# Substitutions in a minibinder against an archaeal PadR regulator

The target was a PadR family transcriptional regulator from a Candidatus Bathyarchaeota archaeon.

Target sequence: MKPELKPTVQERSLKAFLDLAILCALTDHPMTGYEINRLFLKKHRIFIGPSTIYSKLTSMERKGWIECIRNKAGRVYGLTEKGRKIAAKMADITREIQGFIRIMLKCRD

Starting binder, the first lead: MFKKLKKYKNKRAVKLFFKALDKVAKEFGVEPTEDEIFEMLDDQEPMLDDIPDEADDDDIIEVISAYQRQYFYNNN

Folding the sequences together gives this model.
């Protein structure tokens, strides 16, 4: 059964914060893009296009948040020291996001 | 079609993609065009190239199928 409006909001939200979600996933262990796709599908039941995830991984690598630990089974990504520091601040980052969204989406009457 | 398939280097993943597609297309009662097939393959390509050798075939098919079902939901 195709998701209703609420899953659409979750999908849009995950896409908007995809770099942060990938950081959180990588705190447990290094992963390939396939494993990240599988995680989002199985755990959150949210569809993120494979090319979208890969494009984000490239961007995050350029920012120095993650690094490619290449092996023959595919490209495996892990957190850099910079990435781990950002992940450690995730509770604060989440609070800031929540606060801004409440202001931005506040409708009058 | 065979010329276009040379682009996709993971032969195991391509085989599983078509195995999954046979089932999903039957579920939707559709016969996807060559253009639709390669659109789905292109979207999945980065993921298909990164599948670990030890990943289970049924697990891979489940993931691939989920994306194929999403494609047909959005286009039907």
């Amino acid at each position: 059964m195709k998701p209703e409006l609420k899953p659409t909001v979750q999908e849009r939200s995950l896409k908007a914060f995809l770099d942060l979600a990938i950081l959180c996933a990588l705190t447990d262990h290094p992963m390939t893009g396939y494993e990240i796709n599988r995680l989002f599908l199985k755990k959150h039941r949210i569809f993120i296009g494979p090319s979208t995830i890969y494009s984000k991984l490239t961007s995050m690598e350029r920012k120095g948040w993650i690094e490619c630990i290449r092996n023959k089974a595919g490209r495996v990504y892990g957190l850099t020291e910079k990435g781990r520091k950002i992940a450690a601040k995730m509770a604060d980052i989440t609070r800031e996001i929540q606060g801004f969204i409440r202001i931005m989406l506040k409708c009058r009457d | 079609m065979f010329k276009k398939l040379k682009k996709y280097k993971n032969k195991r993943a391509v085989k599983l993609f078509f195995k999954a597609l046979d089932k999903v297309a039957k579920e939707f009662g559709v016969e996807p065009t060559e253009d639709e097939i390669f659109e789905m393959l292109d979207d999945q390509e980065p993921m298909l190239d990164d599948i670990p050798d030890e990943a289970d075939d049924d697990d891979i098919i489940e993931v691939i199928s989920a994306y194929q079902r999403q494609y047909f939901y959005n286009n039907n």

Binding was never measured; every structure and outcome here is a computed prediction.

Trial 1. M47L, P52S and Y73R came first. The binder's Met47, in helix 3, lay against the target's Tyr34, Asn37 and Pro50, loop residue Pro52 against Tyr34 and Glu35, and Tyr73 just grazed the target's N-terminus. The result was predicted to bind far more loosely than the starting design. It could not be placed reliably, perhaps because branched leucine and flexible serine fitted poorly around the target's Tyr34.

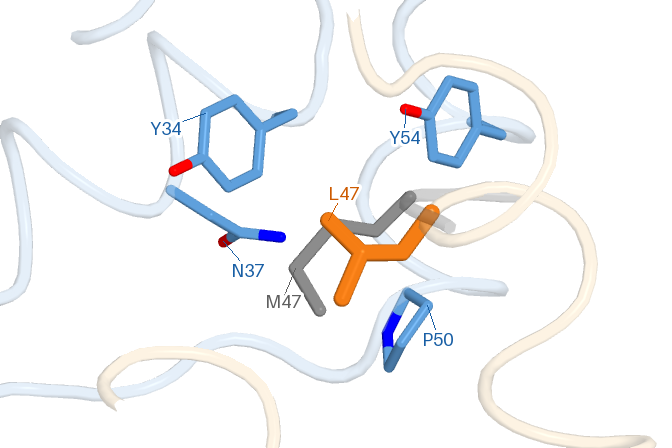
M47L beside the target's Tyr34, Asn37, Pro50 and Tyr54, with the old side chain gray, the new one orange and target residues blue. Only one of the repeated predictions is pictured each time, with dashes for its possible hydrogen bonds; the text goes by what most predictions agree on, which may be fewer bonds.

Trial 2. D43S, D50N and Q70N all altered polar residues. The binder's Asp50 hydrogen-bonded to the target's Thr32, Tyr54 and Arg75 backbone, Gln70 rested on Phe47, and Asp43 brushed Pro50 and Ser51. According to the model, the trio sharply decreased binding. No dependable complex emerged. Asparagine accepts hydrogen bonds less strongly than aspartate, a possible cost at position 50.

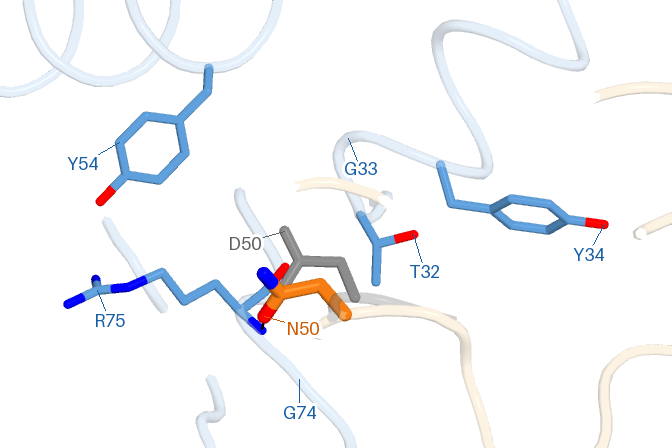
D50N with the target's Thr32, Tyr34, Tyr54 and Arg75.

Trial 3. V63T, A66F and Y73F all fell in helix 4. The binder's Val63 sat against the target's Tyr34 and Arg38, Ala66 nestled against Leu41 and Phe47, and Tyr73 was peripheral. This variant showed much poorer predicted binding, with no trustworthy placement. Threonine may have been too polar for its neighbors, or phenylalanine too large for alanine's space.

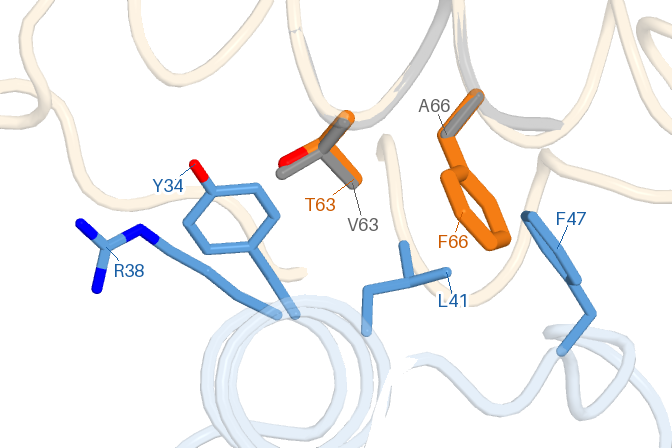
V63T and A66F laid onto the earlier design's pose, with the target's Tyr34, Arg38, Leu41 and Phe47.

Trial 4. D49Y and I60F enlarged binder residues that only skimmed the target's Gly74 and Tyr34, respectively, while P52S replaced the proline against Tyr34 and Glu35. The variant was expected to bind far more weakly than the current lead. Its position on the target was uncertain. Sharing P52S with trial 1 hinted that the loop benefited from a rigid proline, though other substitutions were present both times.

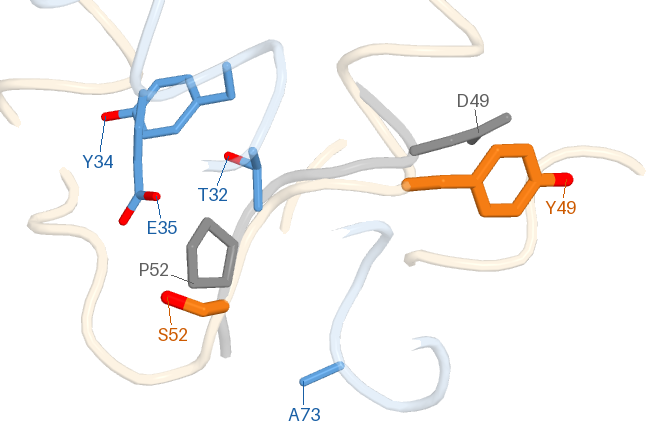
P52S and D49Y near the target's Thr32, Tyr34, Glu35 and Ala73.

Trial 5. D59Y, E62K and A66L returned to helix 4. The binder's Asp59 formed salt bridges with the target's Arg38 and Lys42, Glu62 lay at the edge of Lys42, and Ala66 met Leu41 and Phe47. The modelled outcome was a much looser binder, without a settled docking arrangement. Removing acids and adding a lysine opposite a positive patch probably hurt, and leucine may have added crowding.

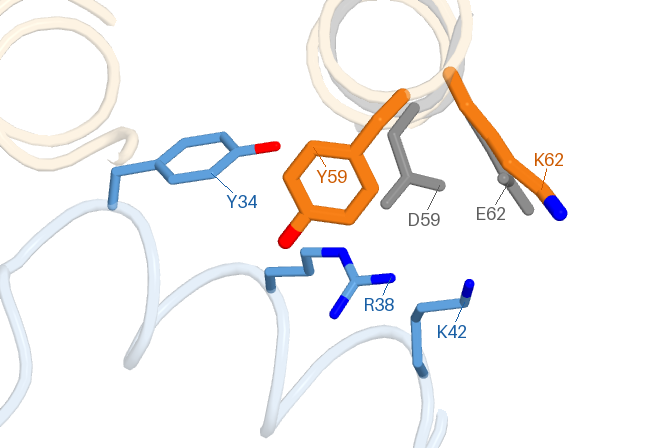
D59Y and E62K laid onto the earlier design's pose, with the target's Tyr34, Arg38 and Lys42.

Trial 6. M1L changed the binder's first residue, which had no lasting target contact, and P46E replaced a helix 3 proline resting on the target's Tyr54. According to the model, the pair increased binding, and it became the current lead. Leu1 stayed uninvolved and Glu46 still lay on Tyr54. The binder's Asp50 now also nestled against Gly74 and Arg75, and Ile60 against Tyr34. Removing a proline may have relaxed the helix, although neither substitution was tested alone.

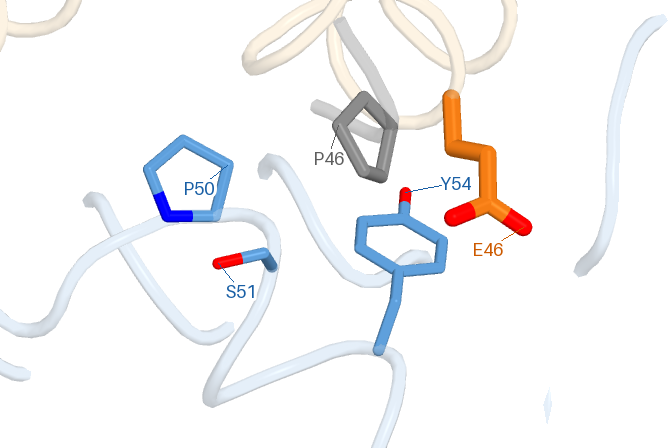
P46E beside the target's Pro50, Ser51 and Tyr54.

Trial 7. Q44L, E45S and D57E involved the binder's Gln44, which brushed the target's Pro50, and Glu45 and Asp57, which made no persistent contact. This variant showed much better predicted binding and became the current lead. The new side chains touched the target as little as the old ones. Elsewhere, the binder's Gln70 gained a hydrogen bond to the Phe47 backbone, while Asp50 gave up its recent packing against Gly74 and Arg75. These contacts did not explain so large a gain.

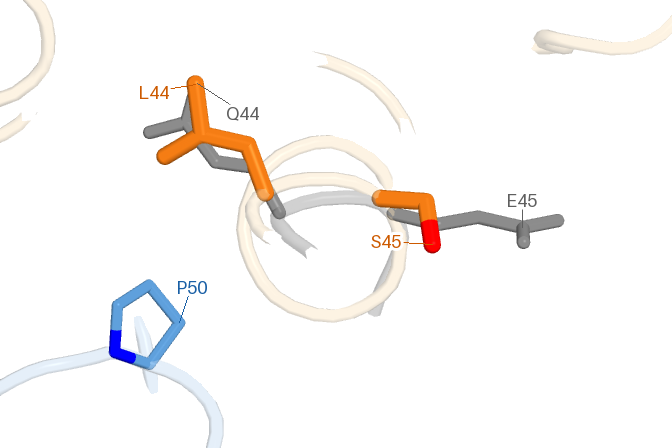
Q44L and E45S near the target's Pro50.

Trial 8. D59F, A66K and Y67R replaced the binder's aspartate paired with the target's Arg38 and Lys42, its alanine against Leu41 and Phe47, and its tyrosine against Phe47 and Pro50. Binding was expected to be far weaker than the current lead's. The model found no convincing complex. Likely liabilities were the lost salt bridges and positive charges set against nonpolar surface.

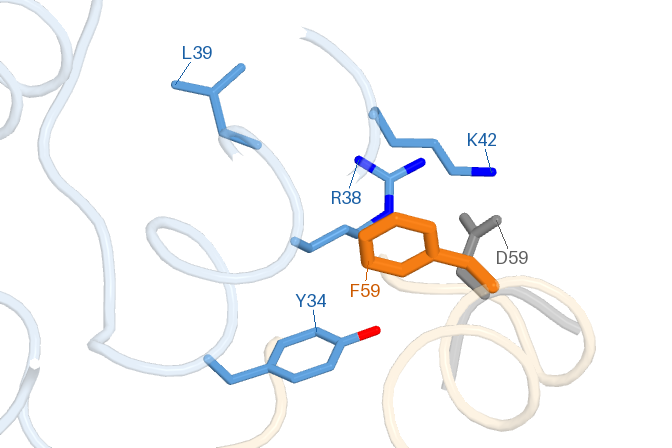
D59F laid onto the earlier design's pose, with the target's Tyr34, Arg38, Leu39 and Lys42.

Trial 9. E46D, M47F and Y67R acted around the target's Pro50. The binder's Glu46 lay on Tyr54, Met47 touched Tyr34, Pro50 and Tyr54, and Tyr67 covered Phe47 and Pro50. The resulting binder was predicted to be much looser, and its placement was unreliable. A rigid ring may not follow a surface as methionine can, and arginine may have been a poor stand-in for tyrosine's flat face.

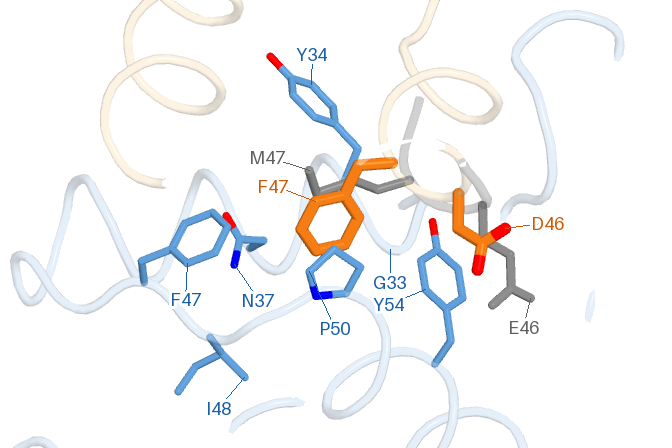
M47F and E46D with the target's Tyr34, Phe47, Pro50 and Tyr54.

Trial 10. M47Q, D49S and D59N introduced neutral polar side chains. The binder's Met47 sat among the target's Tyr34, Pro50 and Tyr54, Asp49 grazed Ala73 and Gly74, and Asp59 paired with Arg38 and Lys42. According to the model, binding dropped steeply, leaving no well-defined complex. Glutamine and asparagine roughly preserve the original sizes, so lost hydrophobicity or charge seemed likelier causes than crowding.

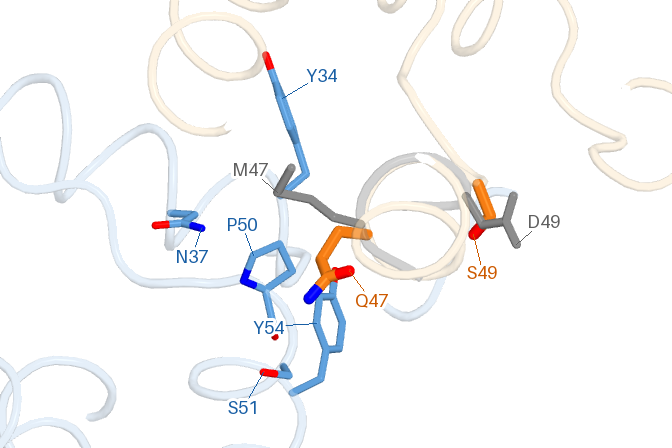
M47Q and D49S laid onto the earlier design's pose, with the target's Tyr34, Pro50 and Tyr54.

Trial 11. L44V, D59Y and Y67Q changed the binder's leucine skimming the target's Pro50, its aspartate bridging Arg38 and Lys42, and its tyrosine on Phe47 and Pro50. The variant showed far poorer computed binding and could not be docked with confidence. Losing both a charge pairing and an aromatic contact plausibly undermined helix 4.

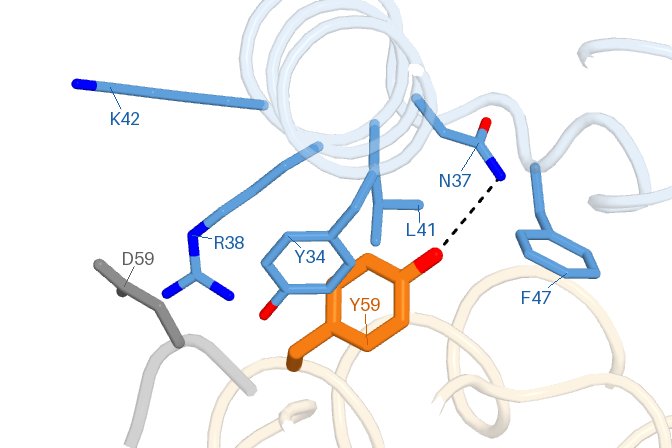
D59Y with the target's Tyr34, Arg38, Leu41 and Lys42.

Trial 12. D49Y and D59Q replaced the binder's aspartate near the target's Ala73 and Gly74 and the one paired with Arg38 and Lys42. This variant was expected to bind much more weakly than the current lead. Tyr49 settled on Gly74, and Gln59 touched and hydrogen-bonded to Arg38, but its salt bridges were gone. The binder's Glu46 gained a salt bridge to Arg75, while hydrogen bonds from Asp50 to Thr32 and from Gln70 to Phe47 disappeared. A neutral amide probably could not stand in for the charge at 59.

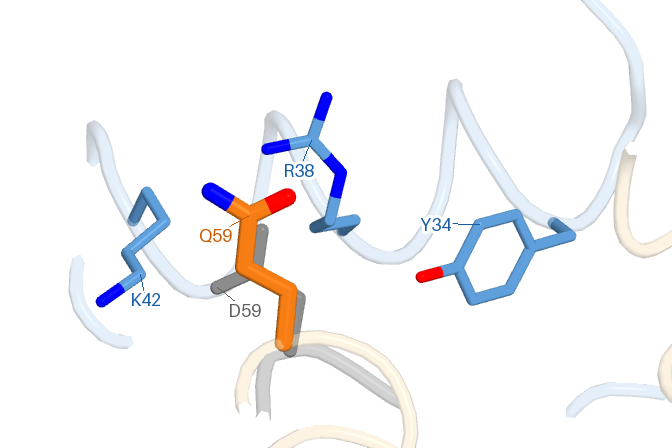
D59Q facing the target's Tyr34, Arg38 and Lys42.

Trial 13. D49V, A55L and E62S came next. The binder's Asp49 brushed the target's Ala73 and Gly74, and loop residue Ala55 brushed Tyr34. In the current lead, Glu62 lay against Leu41 and formed salt bridges with Lys42 and Arg45. The prediction was a far looser binder. Val49 stayed marginal, Leu55 gained packing against Tyr34 and Arg38, and Met47 reached Phe47, but Ser62 merely grazed Leu41. The added nonpolar contact apparently could not make up for the lost salt bridges.

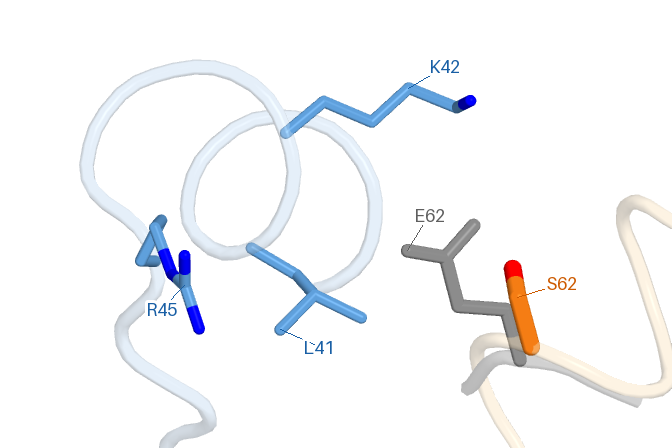
E62S beside the target's Leu41, Lys42 and Arg45.

Trial 14. D50I was combined with D59Q. The binder's Asp50 hydrogen-bonded to the target's Tyr54 and Arg75 backbone, and through its own backbone to Thr32, while Asp59 paired with Arg38 and Lys42. According to the model, the combination greatly decreased binding. No reliable arrangement was found. Isoleucine's side chain cannot form hydrogen bonds, which probably compounded the missing charge at 59.

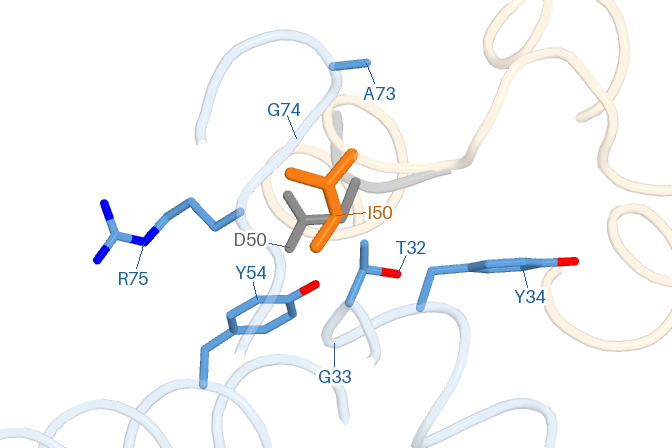
D50I laid onto the earlier design's pose, with the target's Thr32, Tyr34, Tyr54 and Arg75.

Trial 15. I51N, V63S and A66S made nonpolar positions polar. The binder's loop residue Ile51 leaned on the target's Tyr34, Val63 on Tyr34 and Arg38, and Ala66 on Leu41 and Phe47. The variant showed much poorer predicted binding, and its location was unresolved. Polar groups pay a price for shedding water, which this largely hydrophobic surface was unlikely to repay.

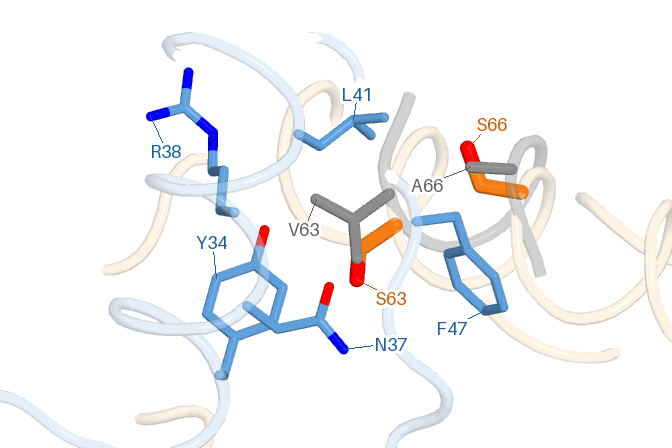
V63S and A66S with the target's Tyr34, Arg38, Leu41 and Phe47.

Trial 16. D50E and D59Q lengthened the binder's aspartate bonded to the target's Thr32, Tyr54 and Arg75, and neutralized the one facing Arg38 and Lys42. The variant was predicted to bind more weakly than the current lead, a plain loss rather than a severe one. Glu50 kept the Tyr54 hydrogen bond but traded those to Thr32 and Arg75 for the backbones of Gly33 and Tyr34. Gln59 only rested on Arg38, Met47 reached Phe47, and Pro52 lost Glu35. Only position 50 differed from trial 14, so glutamate suited it better than isoleucine, probably by preserving hydrogen bonding.

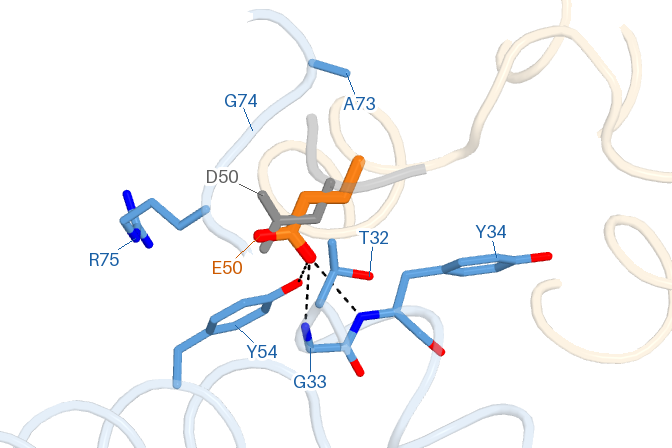
D50E among the target's Thr32, Gly33, Tyr34, Tyr54 and Arg75.

The overall best design came from trial 7 and carried M1L, Q44L, E45S, P46E and D57E. It had a confidently modelled interface and far stronger predicted binding than the start.

Final binder: LFKKLKKYKNKRAVKLFFKALDKVAKEFGVEPTEDEIFEMLDDLSEMLDDIPDEADEDDIIEVISAYQRQYFYNNN

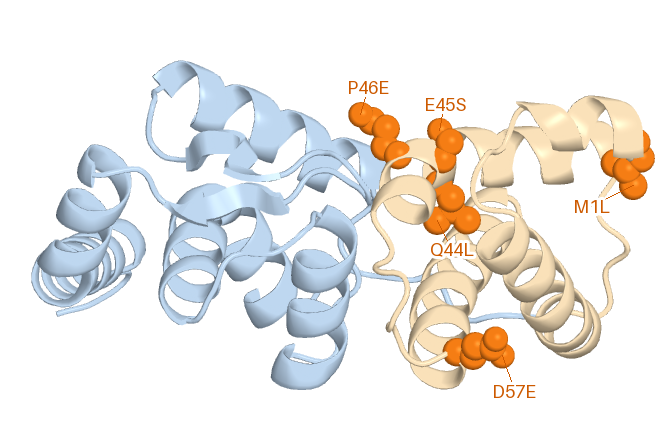
The final complex, with the target pale blue, the binder pale orange and side chains that differ from the start as orange spheres.

Because substitutions came in groups, most preferences at single positions are inferences. The predictions favor acids at binder positions 59 and 62, facing the target's Arg38, Lys42 and Arg45, and a carboxylate at 50 to hydrogen-bond with Tyr54 and nearby backbone. They favor nonpolar cover for the target's Tyr34 from Met47, Ile51, Pro52, Ile60 and Val63. Small Ala66 fits against Leu41 and Phe47, aromatic Tyr67 covers Phe47 and Pro50, and Gln70 bonds to the Phe47 backbone.

The predictions argue against neutralizing those acids, adding bulk at 66, or putting polar or positive groups on the hydrophobic contacts. They favor keeping that core intact and varying its margins, as in the final design's Leu44, Ser45 and Glu57, and its Glu46 against the target's Tyr54.